The target was an RNA helicase from Gammaproteobacteria, or possibly just one domain of it. The site combined a helical stretch carrying both hydrophobic and charged side chains with neighbouring loops, and the starting design was a 68-residue minibinder that presented strands and a helix to it. All structures and binding outcomes here were computed, and none was measured.

Target sequence: MDPRLARMVLEAQKHGCVREAMIITSALSIQDPRERPMDKQQASDEKHRRFHDKESDFLAFVNLWNYLGEQQKALSSNQFRRQCRVDFLNYLRVREWQDIYTQLRQVVKELGIPVNSEPAEYREIHIALLTGLLSHIGMKDAEKQEYTGARNARFSIFPRLRVVQETTQVDHGC

Starting binder: SNDREELETLEFKLFGKRYKLIIYRTKDGYIAELYEKIDGKYYQIAEFKAKTLQKLQDKVLKFLFRNN

Co-folded model of the target and the binder:
Amino acid sequence: MDPRLARMVLEAQKHGCVREAMIITSALSIQDPRERPMDKQQASDEKHRRFHDKESDFLAFVNLWNYLGEQQKALSSNQFRRQCRVDFLNYLRVREWQDIYTQLRQVVKELGIPVNSEPAEYREIHIALLTGLLSHIGMKDAEKQEYTGARNARFSIFPRLRVVQETTQVDHGC
Amino acid sequence: SNDREELETLEFKLFGKRYKLIIYRTKDGYIAELYEKIDGKYYQIAEFKAKTLQKLQDKVLKFLFRNN
């Protein structure tokens, strides 16, 4: 597990949103499990509407997580996999998301960090997440300087938020 | 030689608005350009400069949460 994910969750402790942070940061570390096939965009959008949050992309992941938890309680393993297909959710990505969450939860347990039982406040969730994402850029920049001479590529642990490779090196031509 | 190098681009919806945040490293520190998507198009609404990422982060967060 990337220790930078753990640091983002630890920042969430200051804001009382450890649960939401574990869900959201693990979601951001994988490819989006919500699929939107070109020939079924309306159908997939309709299924995904139940996860939509009018205010925040980050809360949509919490809604999806809660839905998946309810489905796993109600369904057998085979039924759950089929339900993901019906909902236009990539099962392997859902499983990867759950695996990363489990790793984060184990770290939090080992460190004795309390996990909030009630939904955290909107403001606190977003301050914690944005603080963590911005701090991650600083860590990635330090690592990049070490490798720039050897390779001309950038790497991100958050592929949904990733930098486009070679897209903008602004040259001011002084 | 370049005056700035793009480090990261983040796109996200917050408070019902869709933002794009681009972070650059410069010789003297860091720059953040903040855009808002209005009618399908990104429009720069703010720019921040700081010597450290921590100070840049503080400025960006203060702006994003200025009304909330």
């Amino acid at each position: 597990m990337d220790p930078r994910l753990a640091r983002m969750v630890l920042e969430a402790q200051k804001h009382g949103c450890v649960r939401e942070a574990m869900i959201i940061t693990s979601a951001l570390s994988i490819q989006d499990p919500r699929e939107r096939p070109m020939d079924k965009q309306q159908a997939s959008d309709e299924k995904h509407r139940r996860f939509h949050d009018k205010e925040s992309d980050f809360l949509a992941f919490v809604n999806l997580w809660n839905y998946l938890g309810e489905q796993q309680k109600a369904l057998s393993s085979n039924q759950f996999r089929r339900q993901c297909r019906v909902d236009f959710l990539n099962y392997l990505r859902v499983r990867e998301w759950q695996d990363i969450y489990t790793q984060l939860r184990q770290v939090v347990k080992e460190l004795g960090i309390p996990v909030n039982s009630e939904p955290a406040e909107y403001r606190e969730i977003h301050i914690a997440l944005l603080t963590g994402l911005l701090s991650h850029i600083g860590m990635k920049d330090a690592e990049k300087q070490e490798y720039t001479g050897a390779r001309n590529a950038r790497f991100s642990i958050f592929p949904r938020l990733r930098v486009v490779q070679e897209t903008t090196q602004v040259d001011h031509g002084c | 030689s370049n005056d700035r190098e793009e480090l990261e681009t983040l796109e996200f919806k917050l408070f019902g608005k869709r933002y794009k945040l681009i972070i650059y490293r410069t010789k003297d520190g860091y720059i953040a350009e903040l855009y808002e998507k209005i009618d399908g198009k990104y429009y720069q609404i703010a720019e921040f400069k700081a010597k450290t990422l921590q100070k840049l982060q503080d400025k960006v967060l203060k702006f994003l949460f200025r009304n909330n």

Every swap was made in the binder, on the best design so far, and was carried forward only where I say so.

Round 1 tried F15Y, which seemed to help predicted binding and was kept. Either aromatic at this loop position made backbone hydrogen bonds to the target's E55 and Y122 and rested against Y122. The added hydroxyl found no steady partner, and binder E8 lost touch with target V163, so the contacts did not explain the gain.

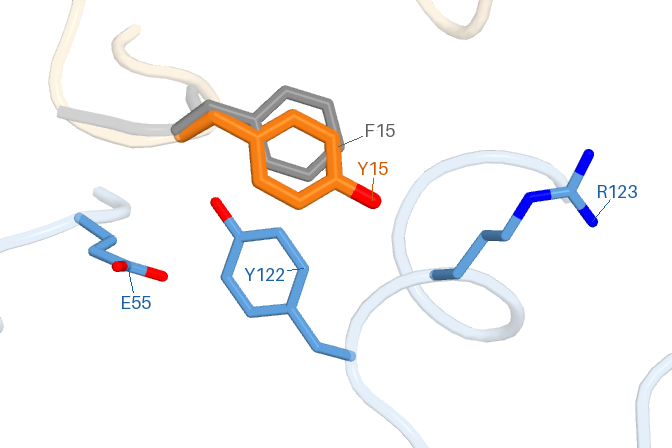
F15Y near target E55, Y122 and R123, with the old side chain gray, the new one orange and target residues blue. In every panel, a dashed line is a polar contact in that particular model; the text follows the consensus of the predictions, so the two can differ.

Applied to that design, R18A in round 2 was binding-neutral in the model. The second strand gave up its salt bridge to target D57, and binder K13 lost a hydrogen bond to the target's D53 backbone. A new salt bridge between binder E11 and target R162 may have compensated. R18 stayed.

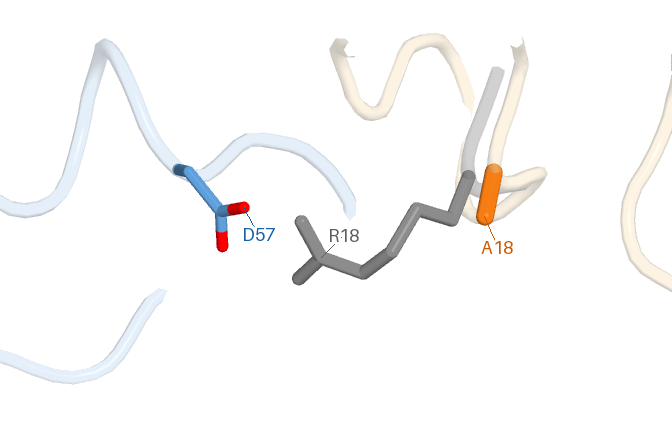
R18A beside target D57.

With K13N in round 3, predicted affinity decreased. From the first strand, lysine had reached along the target's E55 and S56 to hydrogen-bond with the backbone of D53 and K54. Asparagine contacted only D57. This acidic loop probably suited a long, positive side chain better than a short, neutral one.

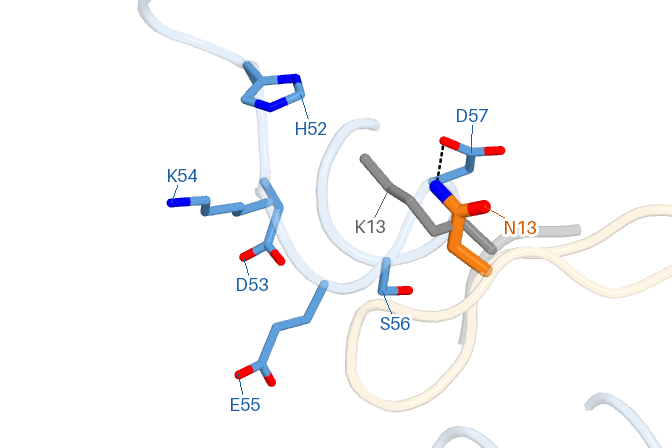
K13N against the target loop from H52 to D57.

Round 4's L61Q variant was predicted to be a weaker binder than the best design so far. Leucine, on the binder's helix, had nestled against target L130, T131 and L134. Glutamine hydrogen-bonded to T131 and the I127 backbone instead, apparently a poor trade for hydrophobic packing.

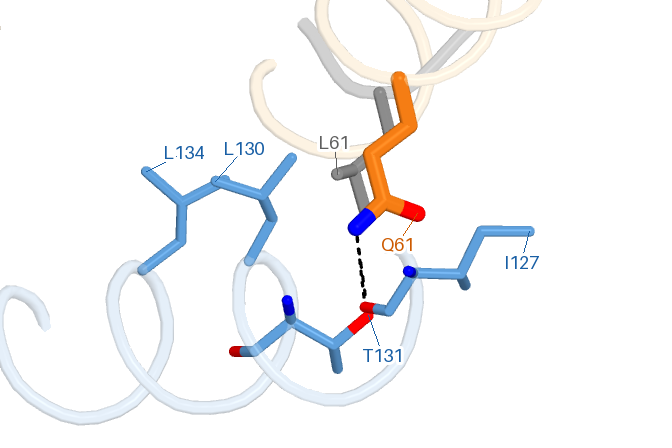
L61Q among target I127, L130, T131 and L134.

The K41E/Y42F pair in round 5 seemed to do nothing for predicted binding. Both positions lay on the fourth strand, with no lasting target contact before or after, which likely explained why even a charge reversal went unnoticed.

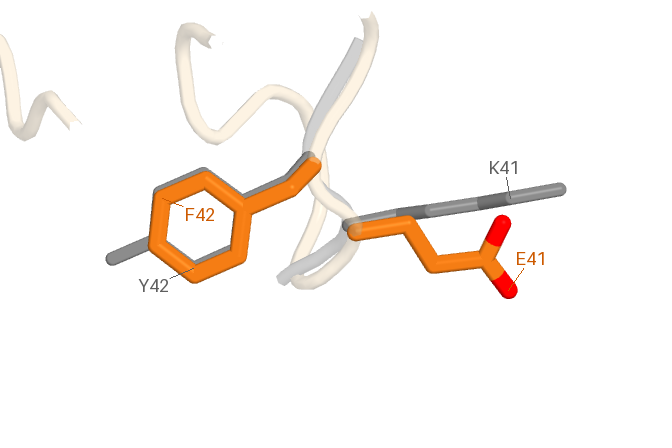
K41E/Y42F, with no target residue close enough to draw.

In round 6, L7Y disfavored binding in the model. Leucine on the first strand had sat against target I137 and D141, whereas tyrosine only grazed I137. The salt bridge from binder E5 to target K144 also disappeared, suggesting that the ring could not settle into the same space.

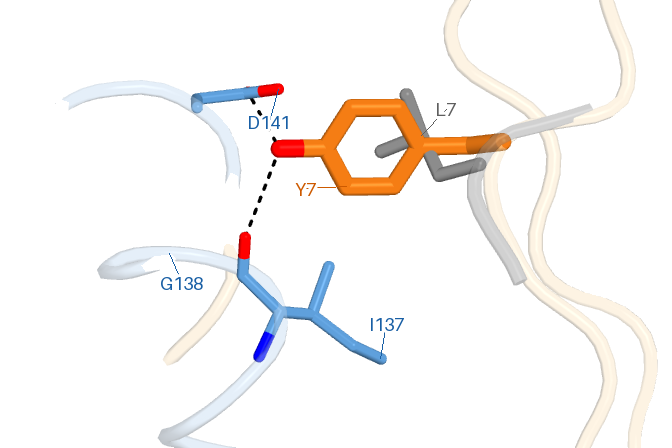
L7Y near target I137, G138 and D141, with the old binder laid onto the new pose.

Following E8K/I31L in round 7, predicted affinity fell sharply, and no reliable bound arrangement emerged. Binder E8 had leaned on target I137 and paired with K140, while I31 on the third strand had no steady contact. Putting a lysine opposite K140 was the obvious suspect, though neither swap was tested alone.

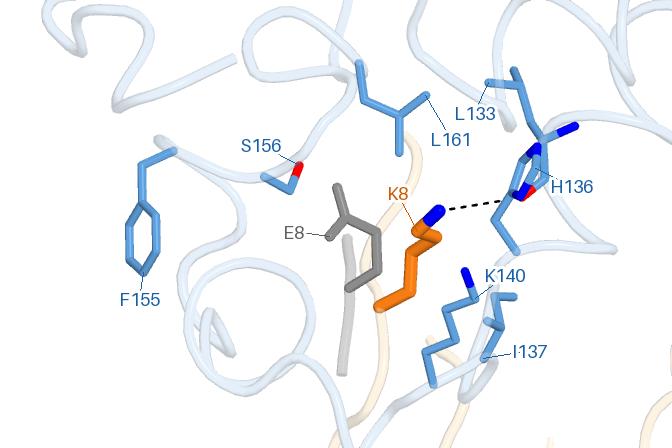
E8K amid target L133, H136, I137, K140, F155, S156 and L161.

Round 8 gave E6D/F65E, probably a far weaker binder, since the model could no longer place it with confidence. Binder E6 had made a backbone hydrogen bond to target R154, and F65 on the helix had covered target R123, H126, I127 and L130. Burying a carboxylate there would plausibly be costly, but E6D could also have contributed.

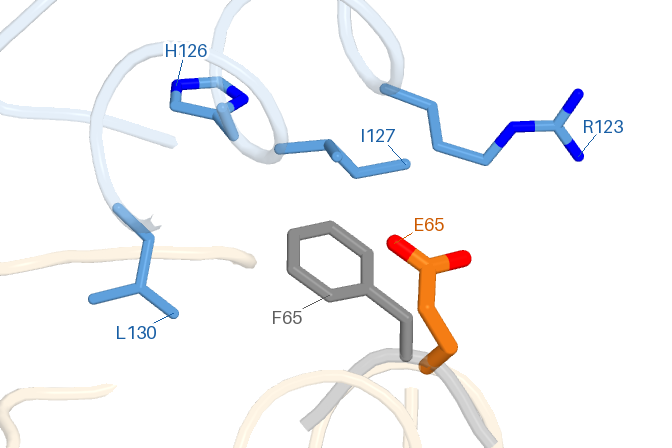
F65E facing target R123, H126, I127 and L130.

E6F, in round 9, seemed to leave predicted binding unchanged. The first strand's backbone bond to target R154 went, and the new ring merely brushed T168. That bond was apparently dispensable, which pointed further toward F65E as the trouble in the previous round.

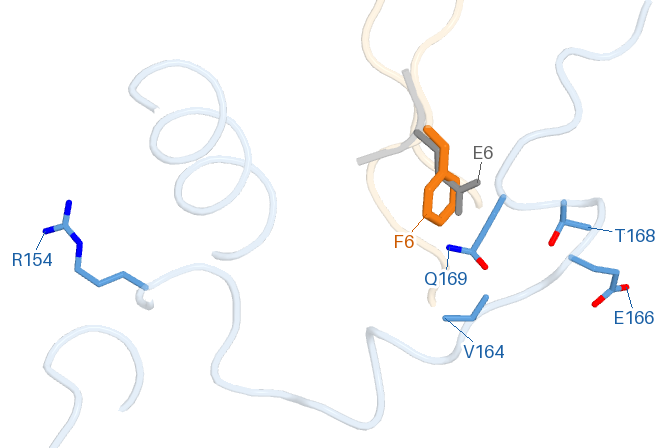
E6F near target R154, V164, E166, T168 and Q169.

Round 10's I23V/L61I favored binding in the model, and both swaps were kept. On the second strand, valine retained isoleucine's contact with target I137. On the helix, I61 held on to target L130 and L134 and exchanged T131 for I127, while neighbouring binder V60 picked up L134. A better fit between hydrophobic surfaces was a reasonable reading, but the credit could not be split between the swaps.

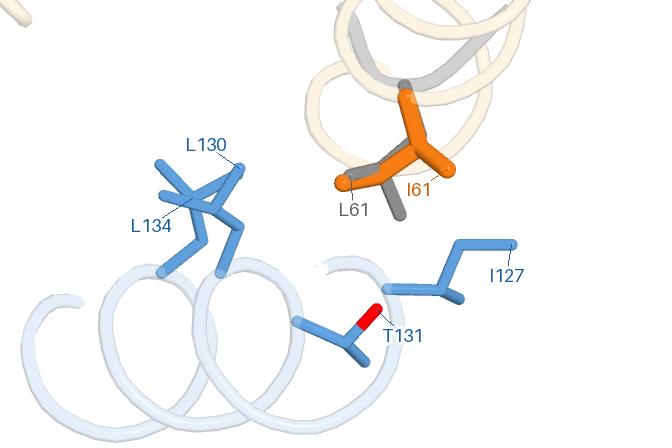
L61I among target I127, L130, T131 and L134.

With that design as reference, E8W in round 11 lowered predicted affinity. Tryptophan spread across target L133, L134, I137, F158 and L161, but the salt bridge to K140 was gone and the binder shifted on the target. The extra hydrophobic contact apparently did not pay for losing the charge pair and the original seating.

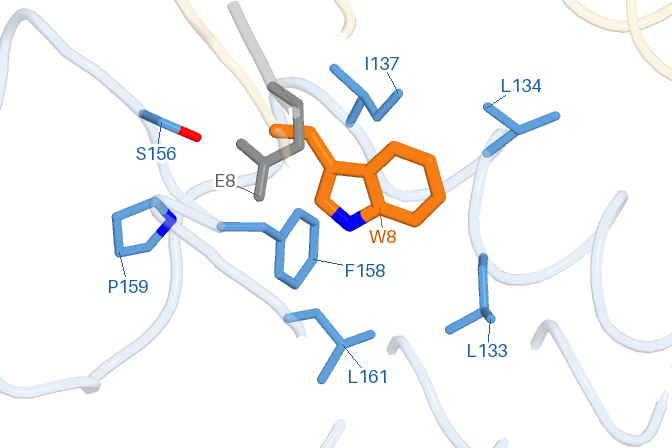
E8W near target L133, L134, I137, F158 and L161.

Round 12's E5D/G16K variant was expected to bind more weakly. The shorter aspartate lost the salt bridge to target K144 and only skimmed E166. In the binder's loop, K16 kept glycine's backbone bond to target E55 but brought a positive charge close to K54. Binder L10 also came off target L161. Either swap could have been responsible.

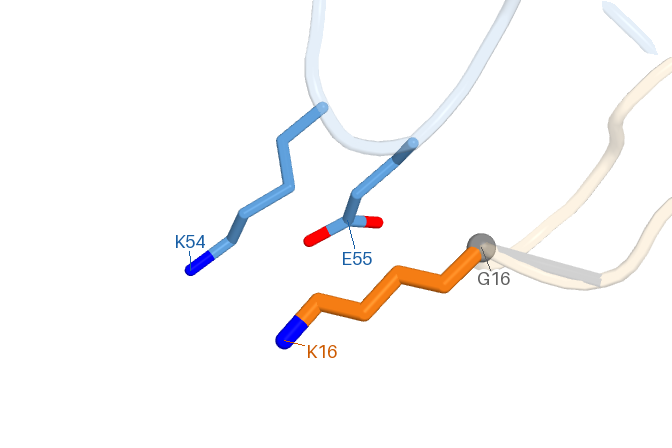
G16K beside target K54 and E55, with the old binder laid onto the new pose.

The E11R swap in round 13 seemed to make no difference to predicted binding. Glutamate had made only glancing contact with target L161 and V163, and arginine did likewise with L161, R162 and V164. This first-strand position was probably too loosely engaged for its charge to matter.

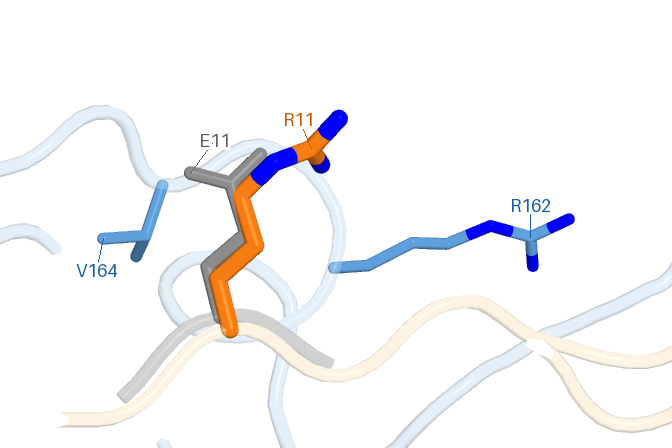
E11R near target R162 and V164.

Applied together in round 14, L7I/Q57F disfavored computed binding. I7 preserved leucine's contacts with target I137 and D141. On the helix, Q57 had lain against target T131 and L134 and hydrogen-bonded to S135, whereas phenylalanine touched L134 and I137 and could not make that bond. Binder L53 lost target I137, and binder K13 lost its contacts with D53 and D57. Q57F looked the likelier cause, though it was not isolated.

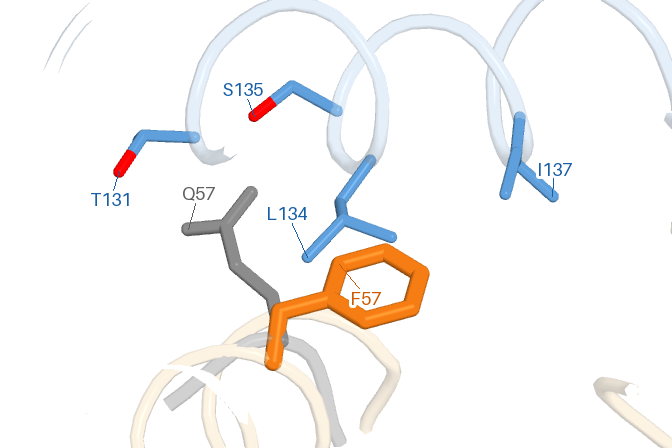
Q57F among target T131, L134, S135 and I137.

Predicted affinity dropped steeply after F65W in round 15. Tryptophan still met target R123, H126 and I127 but no longer L130. Binder V60 lost target L134, and binder N68 lost its backbone bond to R123. The larger ring probably disturbed how the helix sat, so being aromatic was not enough.

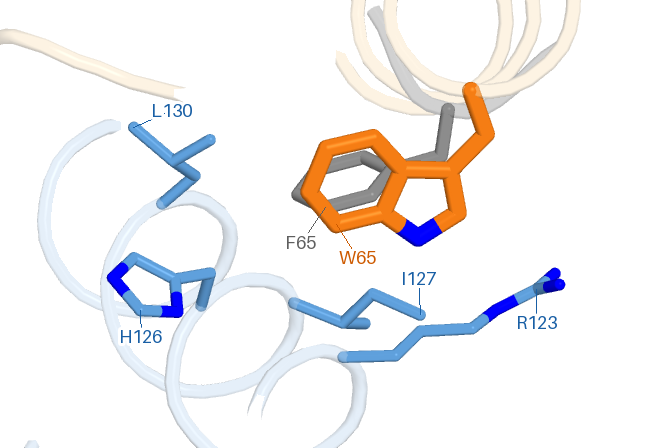
F65W facing target R123, H126, I127 and L130.

Versus the best design so far, round 16's L14Q/R18N was likely the weaker binder in the model. L14, on the first strand, had packed against target Y122 and H126. Glutamine kept H126 and made a backbone bond to E55, but let go of Y122, while N18 gave up the salt bridge to target D57. Since R18A had been tolerated earlier, losing the leucine probably mattered more.

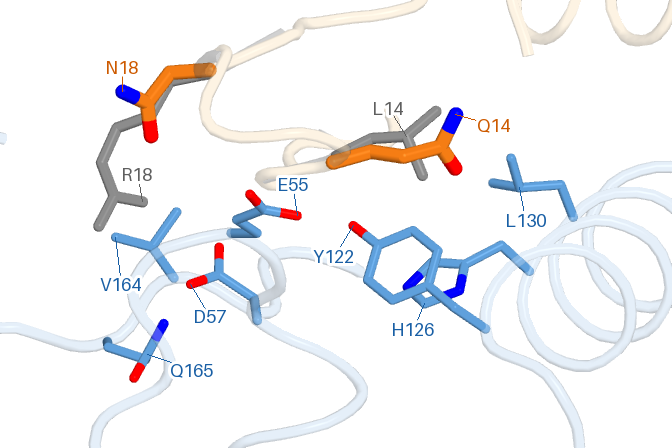
L14Q/R18N near target E55, D57, Y122, H126 and L130.

In round 17, E8A/F65Q seemed to hurt predicted binding badly, leaving no trustworthy model of the complex. It removed both the acid that paired with target K140 and the ring that covered R123, H126, I127 and L130. Both positions had been sensitive on their own, so I could not assign the loss to either.

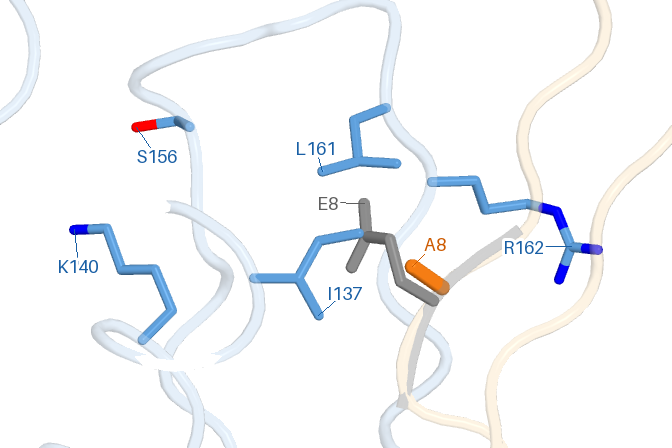
E8A near target I137, K140, S156, L161 and R162.

The best design overall was the one from round 10, carrying F15Y/I23V/L61I. It was predicted to bind far better than the start, with a confidently modelled interface.

Final binder: SNDREELETLEFKLYGKRYKLIVYRTKDGYIAELYEKIDGKYYQIAEFKAKTLQKLQDKVIKFLFRNN

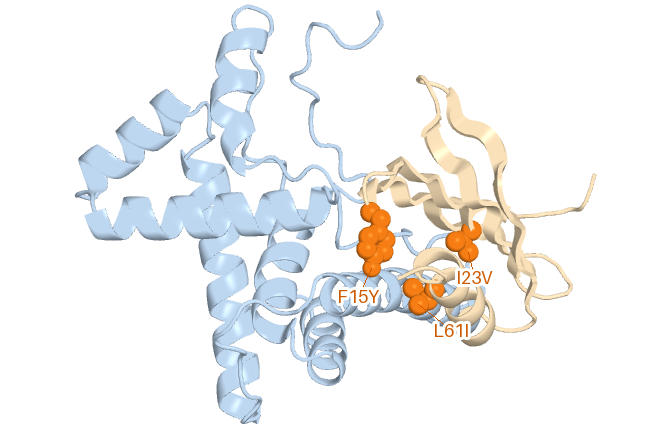
The final complex, with the target pale blue, the binder pale orange and side chains that differ from the start as orange spheres.

For this target, the predictions favored closely fitted hydrophobic side chains against the helical surface. That meant phenylalanine at binder 65 over target H126, I127 and L130, and isoleucine at 61 against I127, L130 and L134, together with valine at 23 against I137. Leucine suited binder 7 beside target I137 and probably 14 beside Y122, with tyrosine preferred at 15.

Around that core, they favored lysine at binder 13 for the target's acidic loop and glutamate at 8 for K140. On evidence from paired swaps only, they also supported keeping E5 for target K144, Q57 for S135, and G16 next to E55. Binder positions 6, 11, 18, 41 and 42 tolerated the changes tried in the neutral rounds. The things to avoid were larger rings at 7, 8 or 65, polar side chains at 61 and probably 14 and 65, and, more tentatively, positive charges facing target K54 or K140.